# A nanobody against an archaeal phosphoesterase domain

A histidine, flanked by an asparagine and a proline, marks a surface loop of the DNA ligase D 3'-phosphoesterase domain-containing protein from a Candidatus Aenigmatarchaeota archaeon. All structures and binding effects here were computed by a prediction model, and none was measured.

Target: MPEKKKIFVVHDHRSKQHHFDFRLQWKGSLKSWAIPKKIDPKNLTSRKLAIPTENHPLSYASFQGTIQEGYGKGTVKIWDSGEWEPISLKENKWVFTLKGKRLKGTFVLVRFPAGWLFFKKKS

Starting nanobody: QVQLQESGGGLVQPGGSLRLSCAASGSISDSSELGWYRQAPGKQRELVAAIKPGKGRAYADSVKGRFTISRDNAKNTVYLQMNSLKPEDTAVYYCTAWENTTADTYWGQGTQVTVSS

Predicted starting complex, target first:
């Protein structure tokens, strides 16, 4: 029985604090991190702060629109999306592939005292 | 176990209004995300509006300013007020509940909305 493909999405969230939301399908929901710095497709190997945020339903992956109240007030657009595959998932370090339109290759999320670091692995 | 039942769909002229209701049976936590999705013929199901307790209300660009989602906790019911309806709003509308603690998603059976002159 073929294993179901896992999706990822990156939302461009233009709120009071403009940020990117990196979301991975994991165990029935979208496991999410906020990335306050711009994700630059031309410089993916530099380490970017990724702050864990609340999970979201899987169906939120296709959302583009507006949040009208509360802390996330602003607009949300899909910046990238595609499939992801785990390579190694350890408590403090996730290594995985992304097959997006912009984010392609092997990426790392690694824990450090102030949160996580997100970056593309050098080939 | 949560069961969701939509009502209020029907045929309406362009520019008209409809109010969809979704009654929930069973236990829905106050932290659950409630929402409405729609699926037009030949298209993928899309999020129309959602209520996230403490986080505000999300609306798709295609319905912003025309649709309003609301929740009545006493009646365990979520509503979608649809104003200024367009033929492009024609779809089956589904109520959803996403239970934060279990990551379970519940779907209603859907209600047809048809906007036609």
């Amino acid at each position: 029985m073929p294993e179901k493909k896992k999706i990822f999405v990156v939302h461009d969230h233009r709120s009071k604090q403009h940020h990117f939301d990196f979301r991975l399908q994991w165990k029935g929901s979208l496991k999410s991190w906020a990335i306050p710095k711009k994700i630059d497709p031309k410089n993916l190997t530099s380490r970017k702060l990724a702050i864990p945020t609340e999970n979201h339903p899987l169906s939120y992956a296709s959302f583009q629109g507006t949040i009208q109240e509360g802390y996330g007030k602003g607009t949300v657009k899909i910046w990238d999306s595609g499939e992801w595959e785990p390579i190694s998932l350890k408590e403090n370090k996730w290594v995985f592939t992304l097959k997006g339109k912009r984010l392609k290759g092997t990426f790392v999320l690694v824990r450090f005292p102030a949160g996580w670091l997100f970056f593309k692995k050098k080939s | 176990q949560v069961q969701l039942q939509e009502s209020g769909g029907g045929l309406v002229q362009p520019g008209g209004s409809l109010r969809l209701s979704c009654a929930a049976s069973g236990s829905i936590s106050d932290s659950s995300e409630l929402g409405w999705y729609r699926q037009a013929p030949g298209k993928q199901r899309e999020l129309v509006a959602a209520i996230k307790p403490g986080k505000g209300r999300a609306y798709a660009d295609s319905v912003k300013g025309r649709f309003t989602i609301s929740r009545d906790n006493a009646k365990n019911t979520v509503y979608l007020q649809m104003n200024s309806l367009k033929p492009e709003d024609t779809a089956v509308y589904y109520c959803t509940a996403w239970e934060n603690t279990t990551a379970d998603t519940y779907w209603g059976q859907g209600t047809q909305v048809t906007v036609s002159s």

Numbering is sequential along each chain, with no antibody scheme. Initially, the nanobody's CDR2 lay along the target's Thr66–Glu69 strand, while CDR3 met the loop around His56. Each design was built on the best so far, the incumbent, and compared with it.

## Design 1

Y59W in CDR2 was predicted to weaken binding greatly. The binder's Tyr59 had made a backbone hydrogen bond with target Thr66 and rested against Gln68. The variant had no reliable pose, perhaps because the larger indole fitted poorly beside the strand.

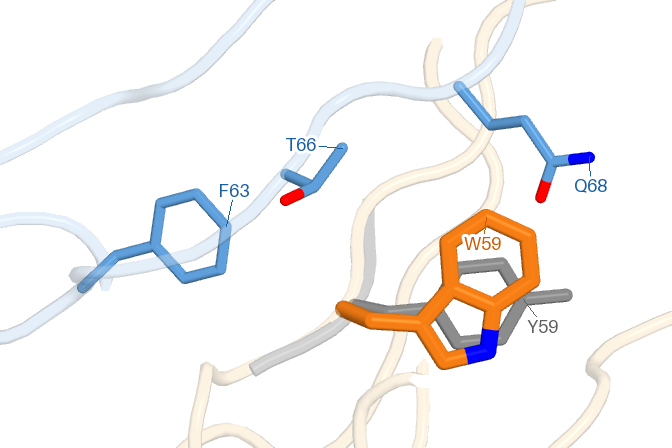
Y59W near target Phe63, Thr66 and Gln68, with the old side chain gray, the new one orange and target residues blue. These views use one predicted model apiece and draw its polar contacts as dashes; the description keeps to bonds found in a majority of the models.

## Design 2

K52G, G56D and R57S, all in CDR2, were strongly disfavored by the calculation. The binder's Arg57 had paired its backbone with target Gln68 and salt-bridged Glu69, while positions 52 and 56 only grazed the target. No dependable pose emerged. Losing positive charge and adding an acid near Glu69 may have hurt.

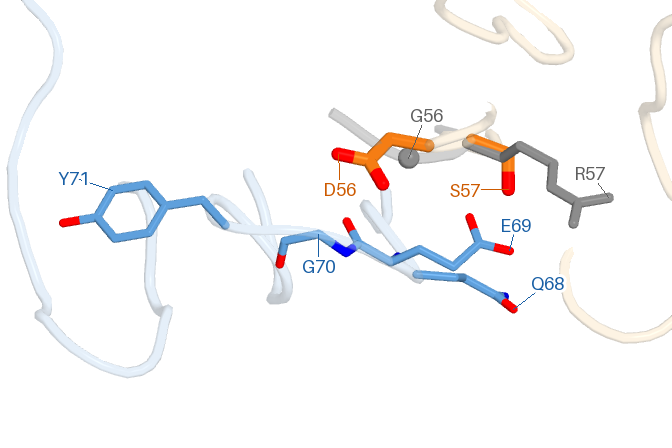
R57S and G56D, laid onto the earlier pose, near target Gln68, Glu69, Gly70 and Tyr71.

## Design 3

P53R in CDR2 with N100V in CDR3 underperformed in silico. Neither original residue had touched the target consistently, and the variant's placement was uncertain, so contacts offered no explanation.

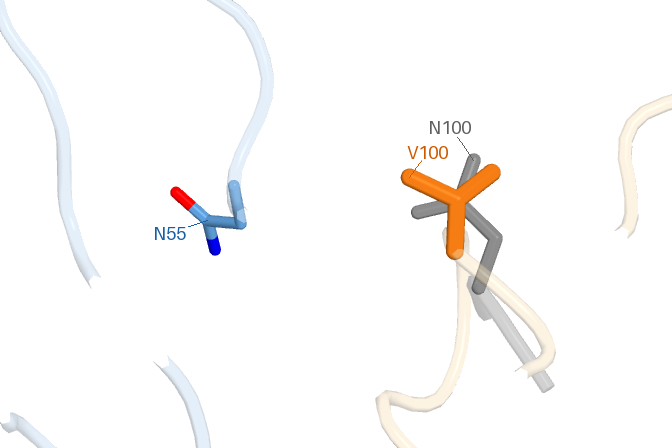
N100V near target Asn55.

## Design 4

P53R with R57L was less likely to bind, by the model. It surrendered Arg57's salt bridge to target Glu69 and a proline that may have shaped CDR2. Without a trustworthy pose, the cause stayed open.

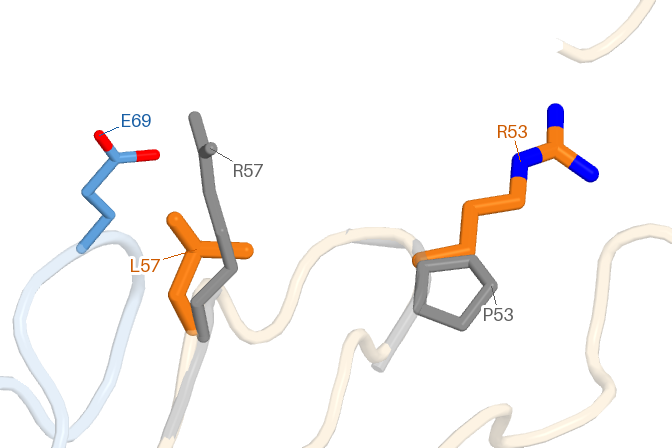
R57L and P53R near target Glu69.

## Design 5

G56R, R57L and CDR3's W98F were predicted to strengthen binding, and this design became the incumbent. The new Arg56 salt-bridged target Glu54, which the binder's Lys55 released, and lay against Tyr71. Leu57 gave up the Glu69 salt bridge but kept the backbone bond to Gln68. Phe98 covered target Asn55, His56 and Pro57, as tryptophan had, and added Ser29. The relocated charge and smaller ring may both have helped.

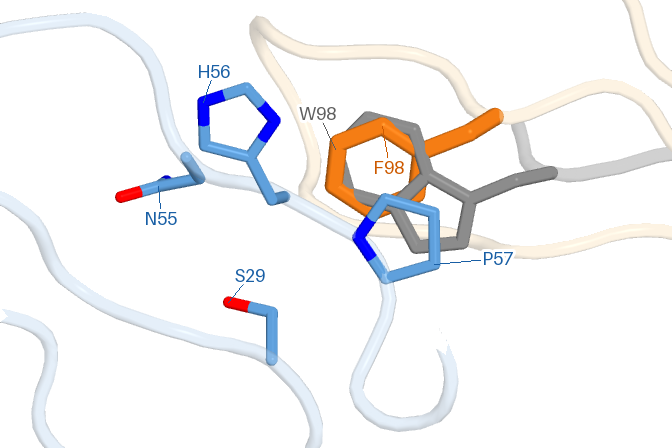
W98F against target Ser29, Asn55, His56 and Pro57.

## Design 6

The calculation disfavored L57M with F98Y. Met57 kept the backbone bond to target Gln68 and added packing on Glu69, while Tyr98 touched the same residues as phenylalanine. These contacts did not account for the decline.

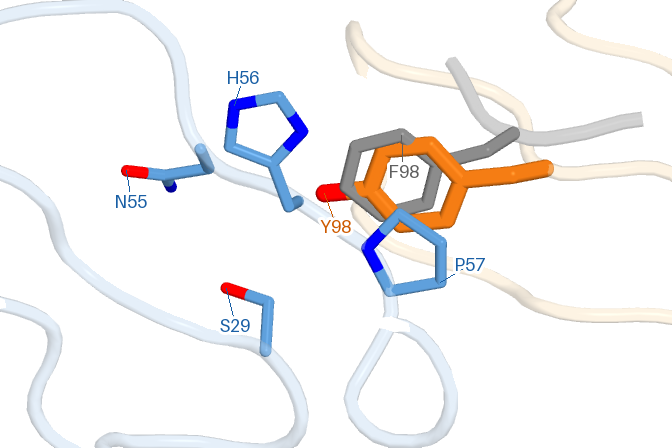
F98Y beside target Ser29, Asn55, His56 and Pro57.

## Design 7

E33I in CDR1 with A103N in CDR3 outperformed the incumbent in silico and replaced it. Both positions had only brushed the target. Now Ile33 packed against target His56, and Asn103 hydrogen-bonded to Ser29 and Asn55. A nonpolar neighbor for the histidine ring and an amide for the polar edge were both plausible contributors.

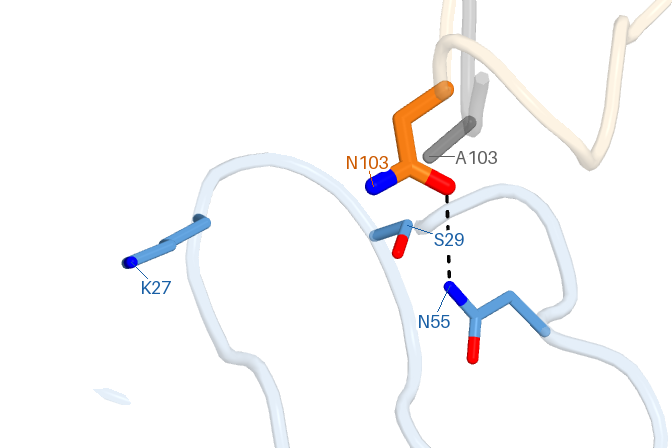
A103N near target Lys27, Ser29 and Asn55.

## Design 8

K52H, R56F and Y59K made binding much less likely, by the model. The binder's Lys52 had hydrogen-bonded to target His56 and Tyr60, Arg56 had paired with Glu54, and Tyr59 had leaned on Gln68. With these CDR2 side chains changed together, no credible pose remained.

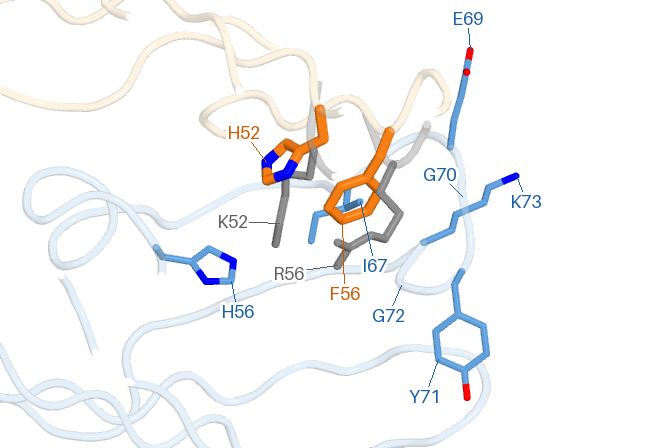
R56F and K52H near target His56, Ile67, Glu69 and Tyr71.

## Design 9

R56G, L57M and F98Y underperformed badly in silico. Glycine lost the salt bridge to target Glu54 and the packing on Gly70 and Tyr71, while the binder's Ile33 and Lys52 stopped packing on target His56. Met57 and Tyr98 kept most contacts. The drop exceeded that in design 6, suggesting that Arg56 mattered, though the incumbents differed.

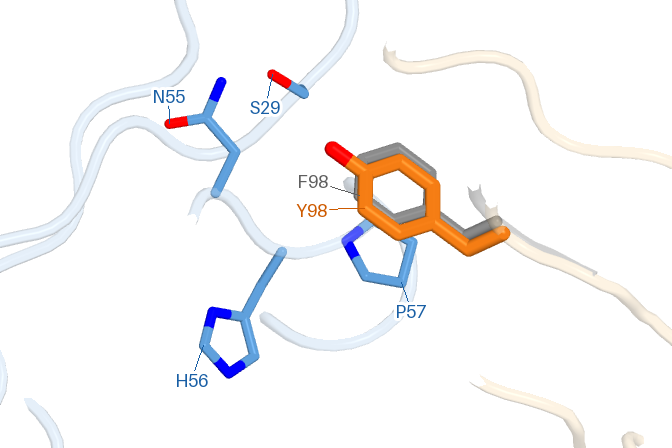
F98Y facing target Ser29, Asn55, His56 and Pro57.

## Design 10

F98L with N100S was predicted to weaken binding sharply. Leu98 still covered target Asn55 through Pro57 but no longer reached Ser29. Asn100 had packed on target Glu54 and Asn55 and bonded to the latter's backbone, whereas serine scarcely reached either. The smaller side chains probably left this loop poorly covered.

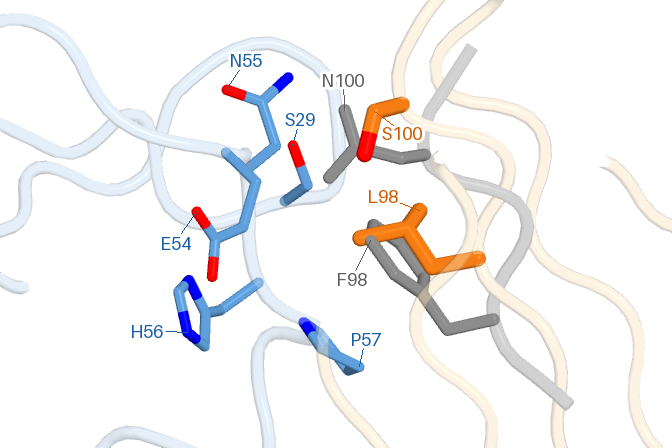
F98L and N100S near target Ser29, Glu54, Asn55, His56 and Pro57.

## Design 11

P53R alone was heavily disfavored by the calculation. Proline had grazed target Glu54, and arginine found no steady partner. The binder's Lys52 traded its hydrogen bond to target His56 for a Glu54 salt bridge, and Ile33 lost its packing on His56. Proline's rigid ring probably helped position the surrounding residues.

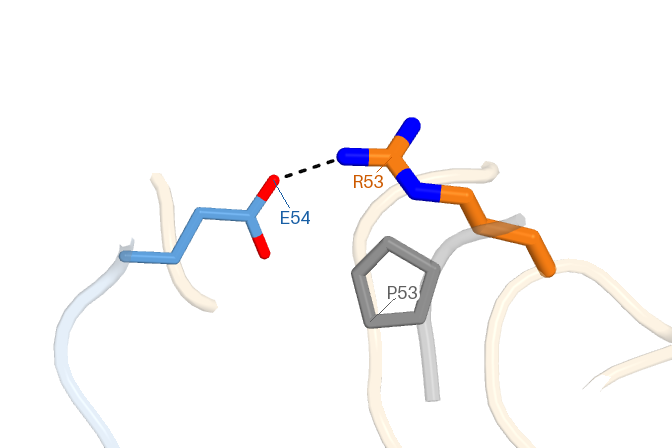
P53R near target Glu54.

## Design 12

By the model, L57E was less likely to bind. The backbone bond to target Gln68 survived, but the backbone bond and packing that leucine had by then made with Glu69 vanished. Repulsion between the glutamates was a plausible cause.

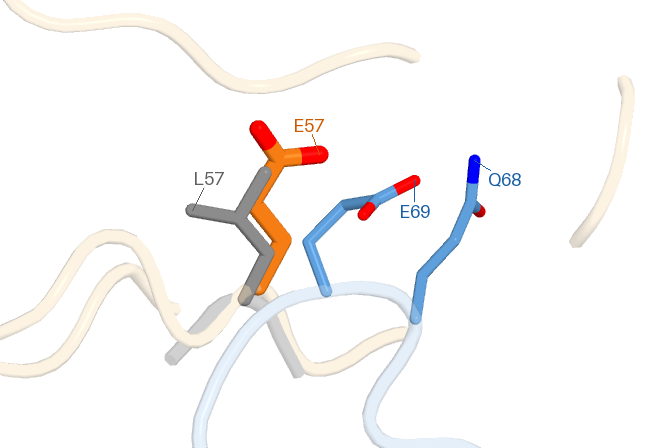
L57E beside target Gln68 and Glu69.

## Design 13

R56Y greatly weakened predicted binding and left the pose unresolved. Arginine had combined packing on target Gly70 and Tyr71 with a charge for Glu54. Tyrosine lacked that charge, and its rigid ring may have fitted poorly.

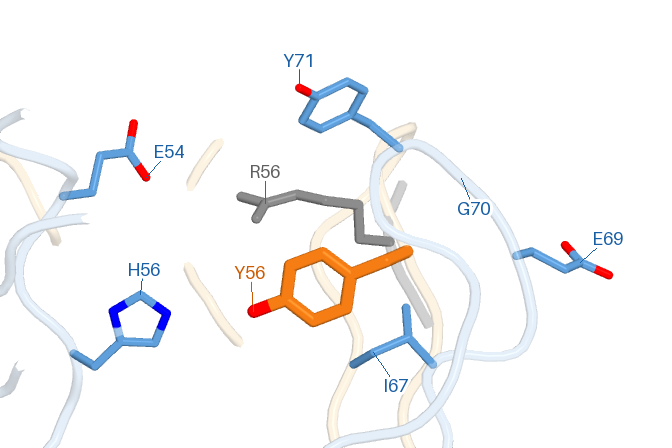
R56Y near target Glu54, Glu69, Gly70 and Tyr71.

## Design 14

F98Y, N100G and N103K performed about level with the incumbent in silico and were not kept. Gly100 lost touch with the target, and Lys103 dropped the hydrogen bonds to target Ser29 and Asn55. Tyr98 made its own hydrogen bond to Ser29, possibly compensating. Neither binder asparagine therefore seemed indispensable.

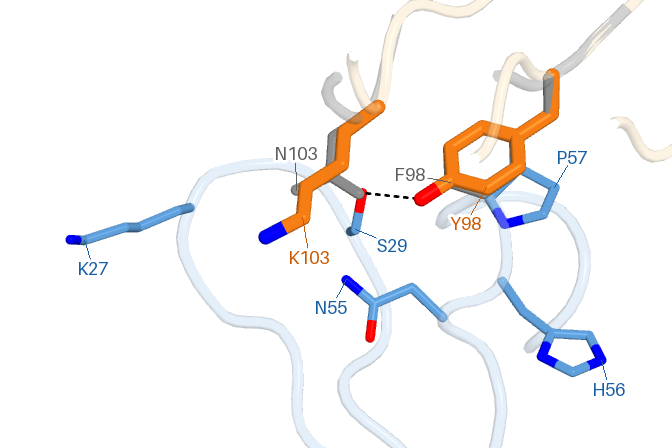
F98Y and N103K near target Lys27, Ser29, Asn55, His56 and Pro57.

## Design 15

T105D in CDR3 was favored by the calculation and became the incumbent. Both side chains merely skimmed target Pro57, and the binder's Asn100 lost its bond to the backbone of target Asn55. The contacts left this gain unexplained.

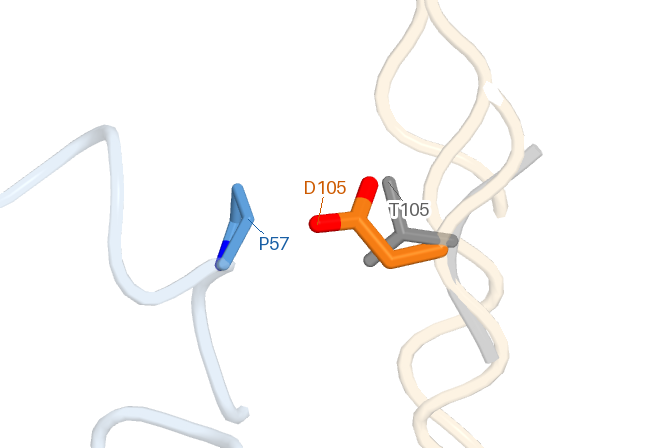
T105D near target Pro57.

## Design 16

I28L in CDR1 left predicted binding essentially unchanged and was not retained. Neither isomer made lasting contact with the target, consistent with a conservative replacement outside the interface.

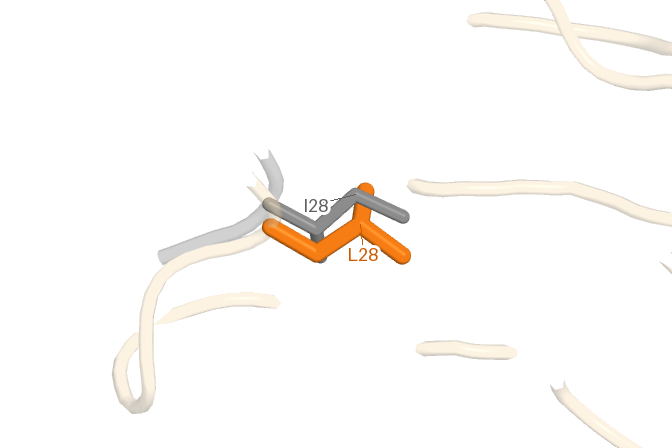
I28L, with no target residue close enough to draw.

## Design 17

P53R with N100V, now on the newer incumbent, fell far behind in silico. Arg53 gained a salt bridge to target Glu54, and Val100 kept Glu54 but lost Asn55. The binder's Ile33 again left target His56, and Lys52 lost its bond to Tyr60. As in design 11, removing proline may have unsettled its neighbors.

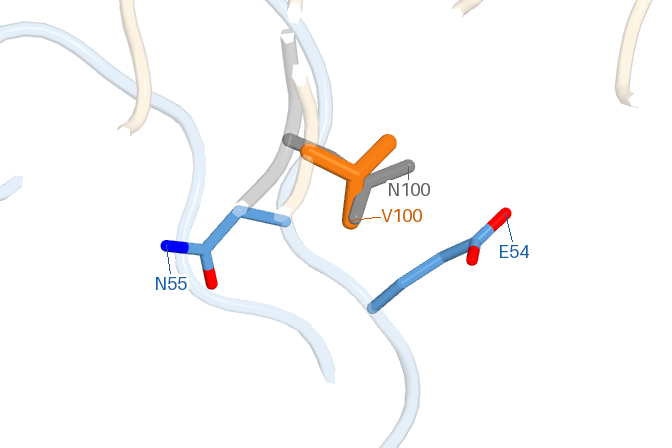
N100V beside target Glu54 and Asn55.

## Design 18

K52L, K55D and N100V were predicted to weaken binding. Leu52 could not make lysine's hydrogen bonds to target His56 and Tyr60. Asp55 lost lysine's faint contact with target Glu69 and Gly70, Val100 missed Asn55, and the binder's Leu57 disengaged from Glu69. Lost hydrogen bonds and an added acid near acidic target residues could both have contributed.

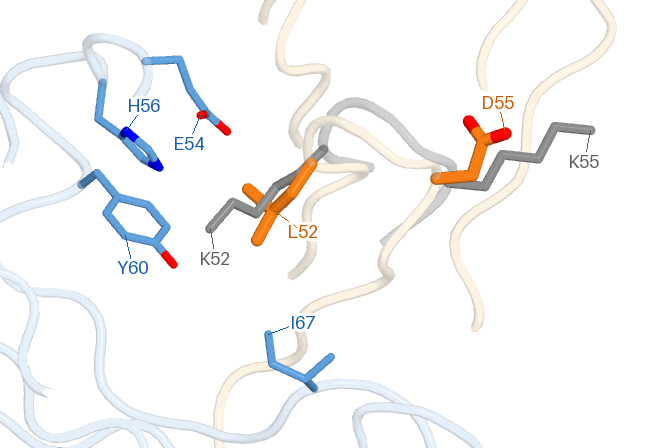
K52L and K55D near target Glu54, His56, Tyr60 and Ile67.

## What this target wants from a binder

Design 15 was the best overall, carrying E33I, G56R, R57L, W98F, A103N and T105D. Its interface was confidently modelled, and it far outperformed the starting nanobody in silico.

Final nanobody: QVQLQESGGGLVQPGGSLRLSCAASGSISDSSILGWYRQAPGKQRELVAAIKPGKRLAYADSVKGRFTISRDNAKNTVYLQMNSLKPEDTAVYYCTAFENTTNDDYWGQGTQVTVSS

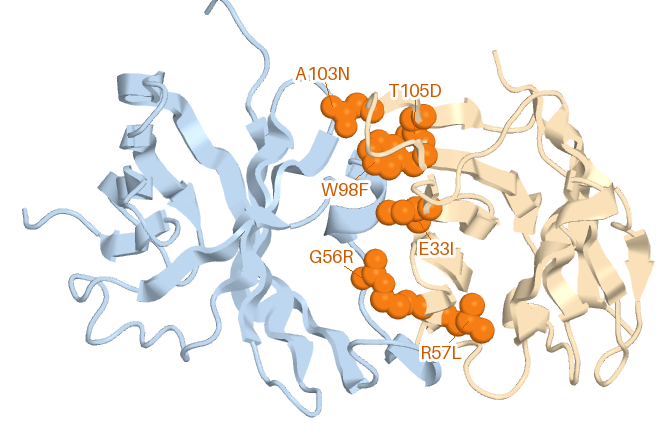
The final complex, with the target pale blue, the binder pale orange and side chains that differ from the start as orange spheres.

Along the target's Thr66–Glu69 strand, the predictions favored backbone pairing through binder positions 57 and 59, with leucine and tyrosine there. They favored arginine at binder position 56, reaching target Glu54 and Tyr71, and proline at 53. The binder's Lys52 supplied hydrogen bonds to target His56 and Tyr60, despite the nearby like charge of Arg23. Framework residues completed the interface, with Tyr37 on target Ser59, Leu47 on Tyr60 and Phe63, Asp61 on Lys77, and Lys64 on Thr66.

Over the target's histidine loop, the calculations favored a six-membered aromatic ring at binder position 98, with nonpolar Ile33 and polar Asn103 alongside, although these replacements were never tested singly. Aspartate at 105 was preferred for reasons the contacts did not reveal.

The clearest things to avoid, by the model, were arginine at binder position 53, tyrosine at 56, glutamate at 57 and tryptophan at 59, each disfavored on its own.